# Reading a minibinder interface with a YdhG-like protein

The target, a YdhG-like domain-containing protein from the Terrabacteria group: MASILTAWICGPSPNSPAPSITHTIHADKLPCMTANAISAHLNQFTGMQRKALNALRAAIAQELPTARLVIKYGIPTFVVAGVPLIGFSGYKNHNSIFPYGGLVAGLLAKDLARYSQTKGSLHFPVDTIFPKPLLKRLLRQKLTQINSTFPNRKGEYLELYGNGIVKAQGRYRAAKMHGDWVWHRKDGSRLRSGAFIAGKQVGIWITYDRTGKPYKKTNFGP

The starting minibinder: MRLRDILREFVKDHPKGIDKAEALPILAITIDFDPENARAAKEVYDKVKKMSEEEAEEFFRRNYG

The site combined target strand residues, including Tyr91, His94, Ser96, Phe98 and His123, with loops carrying Tyr73, Tyr100 and Ser116 through Ser121. The binder's second helix lay across the strands and reached Tyr73 and Tyr100, while its first helix met the target's Thr118 and Lys119.

All structures and binding effects here came from computation, not measurement. Each trial was made from the running best, initially the starting design.

## The second helix and its flanking loops

In trial 1, M1D+E22G was predicted to leave the running best by far the better binder. Binder Glu22 had rested against target Tyr91 and hydrogen-bonded to His94 and Ser96, whereas binder Met1 only grazed the target. The variant could not be placed reliably. Glycine removes the carboxylate and tends to loosen helices, making position 22 the likelier cause.

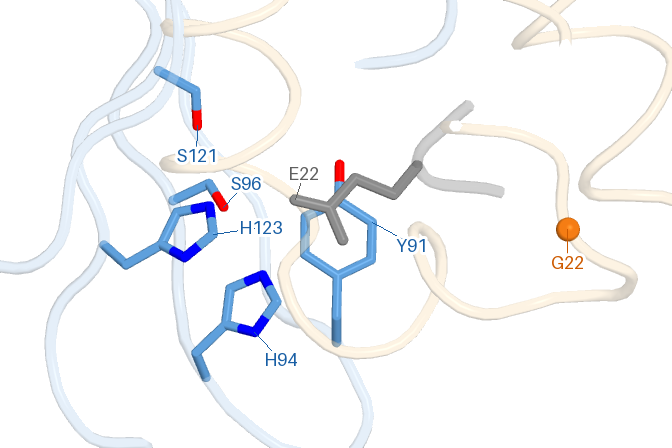
E22G overlaid on the earlier pose near target Tyr91, His94 and Ser96, with the old side chain gray, the new residue orange and target residues blue. In every panel, a dashed line is a polar contact in that particular model; a bond that most other predictions lack is treated as absent in the text.

Trial 2, E22Y+A28W, greatly weakened predicted binding. Again no dependable pose emerged. Tyrosine may have fitted poorly among Glu22's polar partners, or tryptophan may have crowded target Tyr73, where the small binder Ala28 had sat.

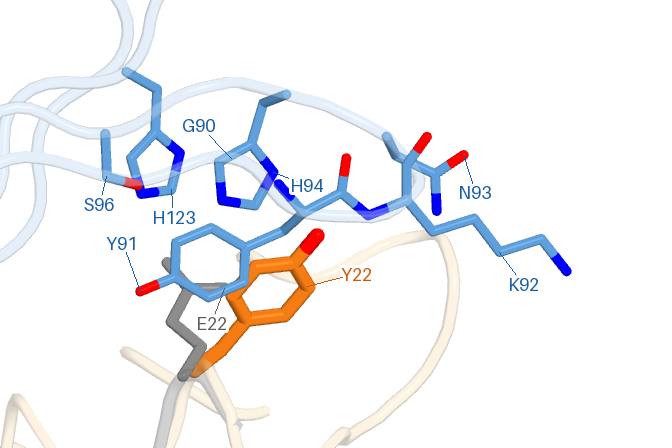
E22Y overlaid on the earlier pose, beside target Tyr91, His94, Ser96 and His123.

Versus the running best, D19A+F33Q in trial 3 was modelled to bind far worse. Binder Phe33 had packed against target Tyr73, Tyr100 and Gly101; glutamine only brushed the latter two, suggesting that a polar amide suited this aromatic patch poorly. Binder Ala19 also gave up faint contacts with target Tyr91 and Lys92.

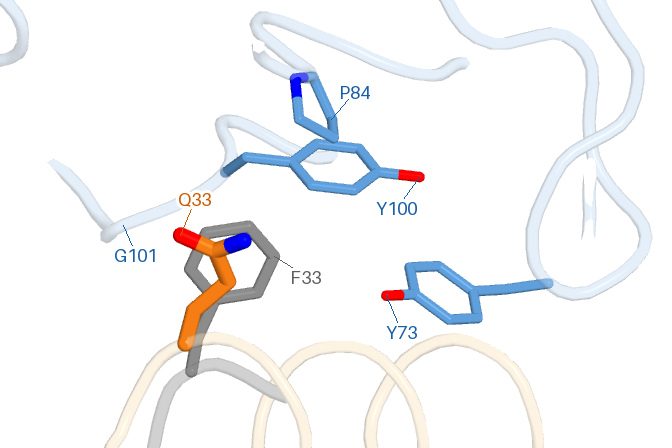
F33Q beside target Tyr73, Pro84, Tyr100 and Gly101.

With K16S+D34W in trial 4, the running best was expected to remain the better binder. Binder position 16 grazed target Asn93 either way, but Trp34 traded a salt bridge to target Lys119 for packing against Gly101. The lost charge pair probably outweighed that packing and the new contacts of binder Asp19 and Ala21 with target Tyr91.

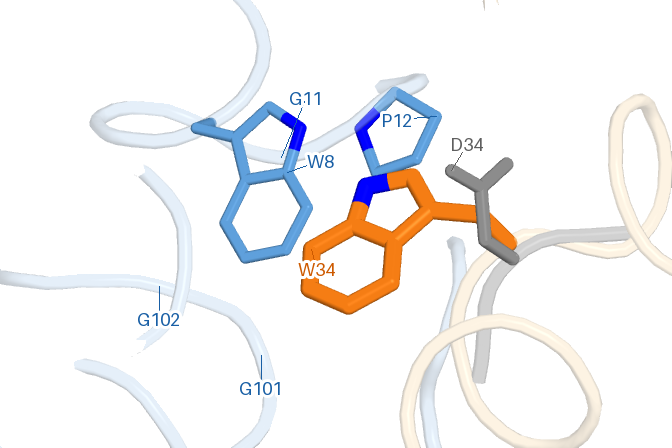
D34W near target Trp8, Pro12 and Gly101, with the old binder overlaid on the new pose.

Trial 5, H14N+I26L, greatly strengthened predicted binding and became the running best. Binder His14 had leaned on target His123, which Asn14 only skimmed, and position 26 moved from target Phe98 to Gly120. Meanwhile binder Glu22 gained packing against Phe98 and Asp19 against Tyr91, Asp13 shifted from target Thr118 to Ser116, and Phe33 left Gly101. The pair may have let neighbouring residues settle better, though neither substitution was tested alone.

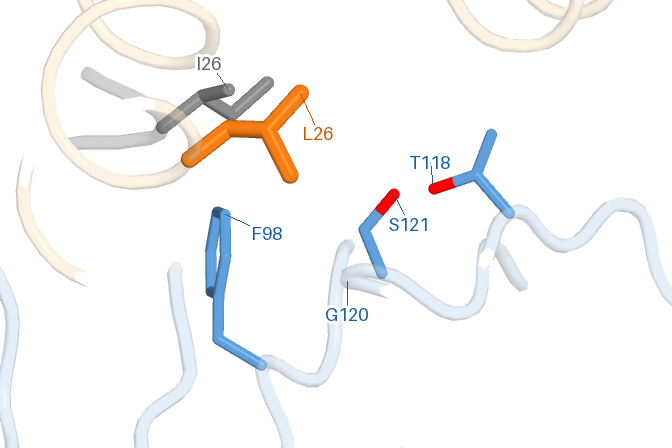
I26L beside target Phe98, Thr118, Gly120 and Ser121.

Against this new running best, I6S+I29K in trial 6 was computed to bind far worse. Binder Ile29 had nestled among target Tyr73, Phe98 and Tyr100. The variant docked differently, with Lys29 against target Gly74, Ile75 and Tyr91 and bonded to the Gly90 backbone, while binder Ser6 lost target Lys119. A charge was probably unwelcome among the aromatic rings.

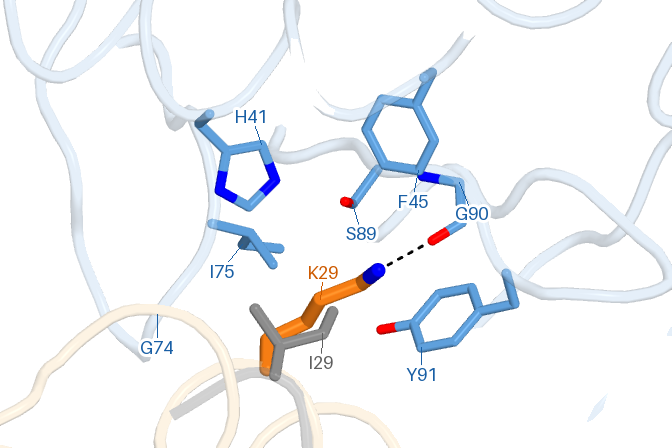
I29K near target Gly74, Ile75, Gly90 and Tyr91, with the old binder overlaid on the new pose.

In trial 7, N14H+E22W left the running best far ahead in predicted binding, and the variant had no trustworthy pose. Binder Glu22 had by then been hydrogen-bonding to target His94, Ser96 and His123, a network that a bulky indole could hardly reproduce. Restoring binder His14 may also have undone part of the earlier gain.

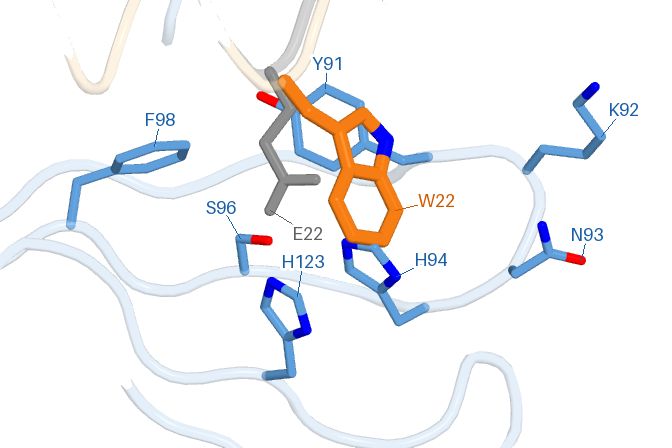
E22W overlaid on the earlier pose, among target Tyr91, His94, Ser96, Phe98 and His123.

## The first helix and the central contacts

Trial 8, I6Q+D19E, strengthened modelled binding and was carried forward. Binder position 6 still lay against target Lys119, and position 19 still met target Tyr91 and hydrogen-bonded to the Lys92 backbone. These unchanged contacts did not explain the gain.

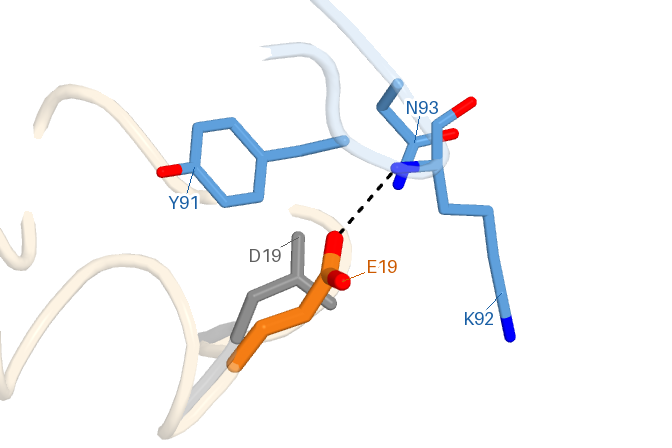
D19E beside target Tyr91, Lys92 and Asn93.

Compared with the running best, D13L+E22Q in trial 9 was predicted to bind far worse. Binder Leu13 packed against target Ser116, Gln117 and Thr118, which aspartate had only brushed. Binder Gln22, however, kept Tyr91 and the bond to His94 but lost Phe98 and the bonds to Ser96 and His123. Since glutamine nearly matches glutamate in size, the carboxylate itself seemed to matter, although binder Glu9, Lys16 and Ala21 lost contacts too.

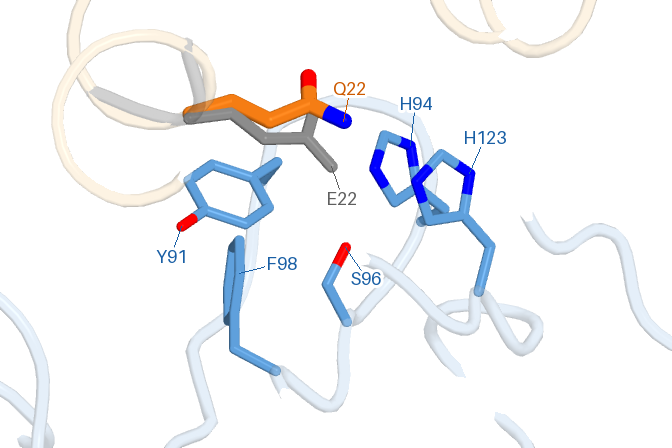
E22Q among target Tyr91, His94, Ser96, Phe98 and His123.

With Q6I+D13M in trial 10, the running best was outperformed in predicted binding, and both substitutions were kept. Binder Met13 replaced aspartate's glancing contacts with packing against target Ser116, Gln117, Thr118, Ser121 and His123, plausibly because a flexible nonpolar chain could follow this loop. Binder Ile6 retained target Lys119 and added packing and a backbone hydrogen bond to Thr118, so either substitution could have contributed.

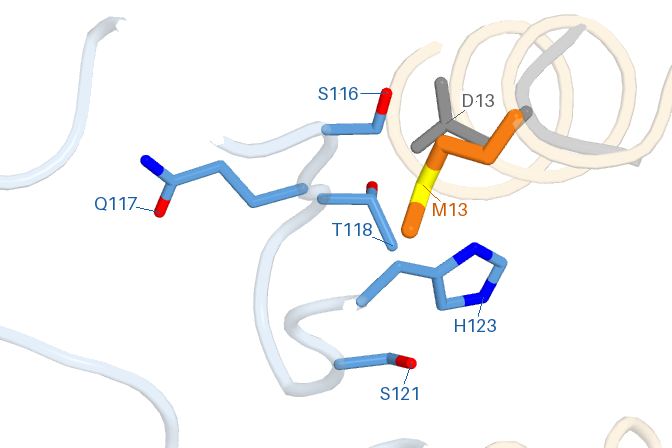
D13M beside target Ser116, Gln117, Thr118, Ser121 and His123.

Trial 11, A21M+I29Y, sharply weakened computed binding. Binder Met21 lost alanine's backbone hydrogen bond to target Tyr91. Binder Tyr29 bonded to the target's Gly101 backbone but abandoned Phe98, and binder Ile6 and Phe33 lost target Thr118 and Tyr73, respectively. The larger side chains may have prevented close seating.

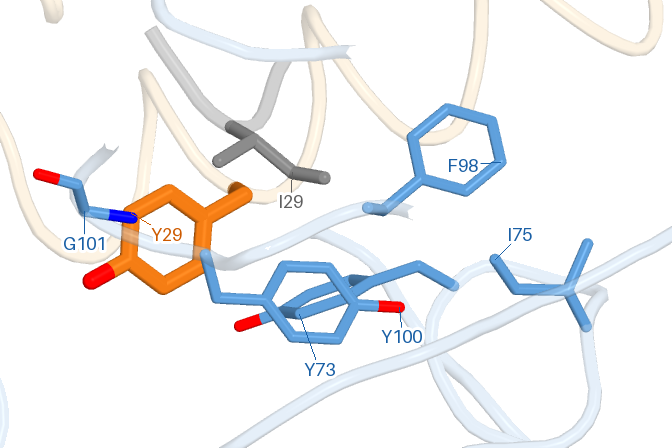
I29Y among target Tyr73, Phe98, Tyr100 and Gly101.

Versus the running best, M13E+P25F in trial 12 was expected to bind far worse, and its placement was uncertain. Glutamate put a charge where binder Met13 had packed, while phenylalanine may have overfilled the space binder Pro25 occupied against target Ile75 and Phe98.

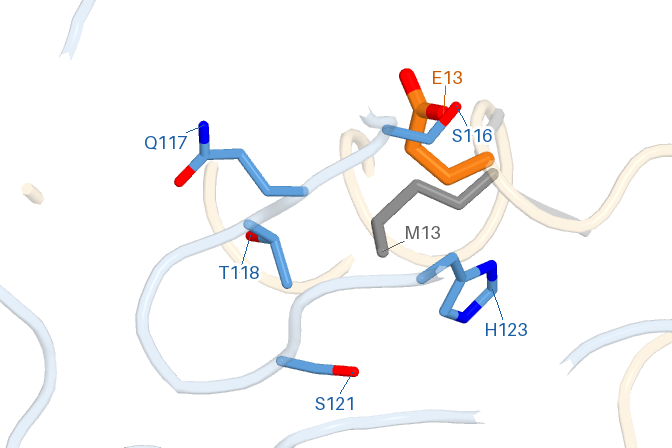
M13E overlaid on the earlier pose, near target Ser116, Gln117, Thr118 and His123.

## The Tyr100 patch and the Thr118 loop of the target

In trial 13, M1A+F33V roughly matched the running best in predicted binding and was not adopted. Binder Ala1 lost only marginal contacts. Binder Val33 gave up target Tyr73 and Pro84 but kept Tyr100 and picked up Gly101, suggesting that an aromatic ring was not essential here.

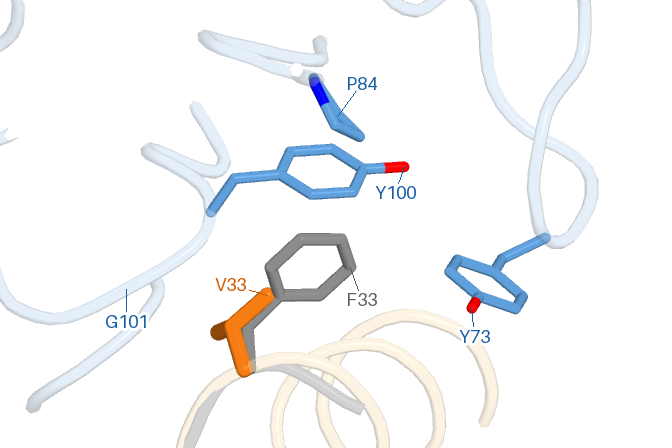
F33V beside target Tyr73, Pro84, Tyr100 and Gly101.

Trial 14, E9Y+F33I, weakened predicted binding. Binder Tyr9 scarcely reached target Thr118, where glutamate had packed, and binder Ile6 lost its packing there too. Binder Ile33 held only target Tyr100, without valine's Gly101 contact, so either end of the interface could have been responsible.

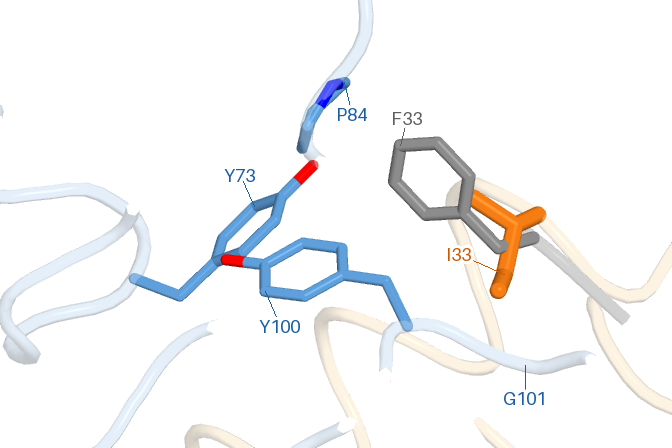
F33I beside target Tyr73, Pro84, Tyr100 and Gly101.

Relative to the running best, M13R+P25I in trial 15 was modelled to bind far worse. Binder Arg13 hydrogen-bonded to the target's Gln117 backbone but lost Thr118, Ser121 and His123. Binder Ile25 kept proline's partners, yet the pose shifted, breaking the backbone bonds from binder Ile6 and Ala21. Either larger side chain might have caused that shift.

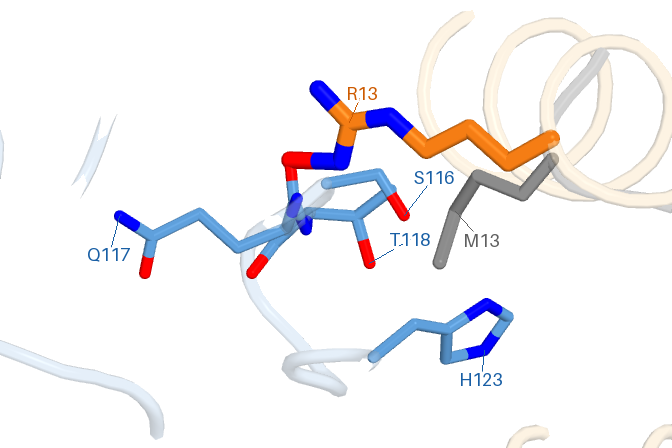
M13R near target Ser116, Gln117, Thr118 and His123, with the old binder overlaid on the new pose.

With A28S+F33L in trial 16, the running best was predicted to stay the better binder. Binder Ser28 met target Tyr73 as alanine had, but Leu33 kept only Tyr100, and binder Ile6 and Lys16 lost target Thr118 and Asn93. Thinner coverage of the aromatic patch was a plausible cause.

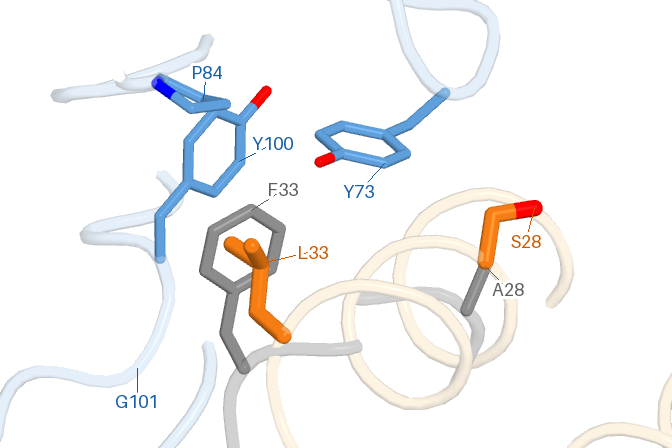
A28S+F33L beside target Tyr73, Pro84, Tyr100 and Gly101.

## The interface as a whole

The best design came from trial 10. It carried D13M+H14N+D19E+I26L and was predicted to bind far better than the start.

Its sequence: MRLRDILREFVKMNPKGIEKAEALPLLAITIDFDPENARAAKEVYDKVKKMSEEEAEEFFRRNYG

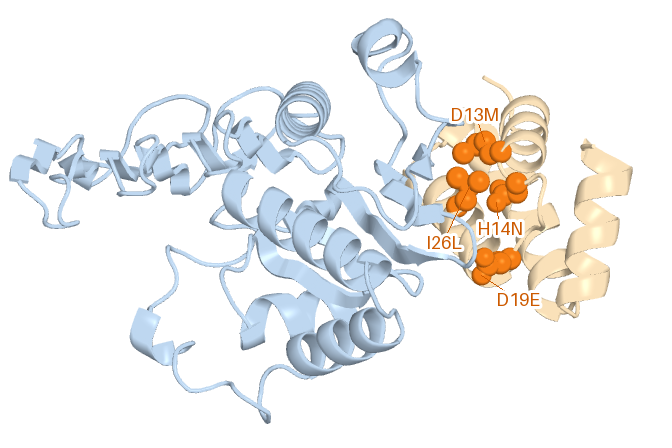
The final complex, with the target pale blue, the binder pale orange and side chains that differ from the start as orange spheres.

Because substitutions came in pairs, preferences at single positions remained inferences. The predictions most consistently favored glutamate at binder position 22, bonding to target His94, Ser96 and His123. Along the same helix they favored compact Pro25 and Ala28, Leu26 by target Gly120, and aliphatic Ile29 among target Tyr73, Phe98 and Tyr100. Position 33 suited phenylalanine, with valine apparently tolerated.

Around that core, they favored flexible, nonpolar Met13 against the target's Ser116 to Ser121 loop, Asn14 beside it, Glu19 and a small Ala21 by target Tyr91, and Asp34 paired with target Lys119. They disfavored replacing Glu22, putting charge at binder positions 13 or 29, making position 33 polar, and adding bulk at 21, 25, 28 or 29.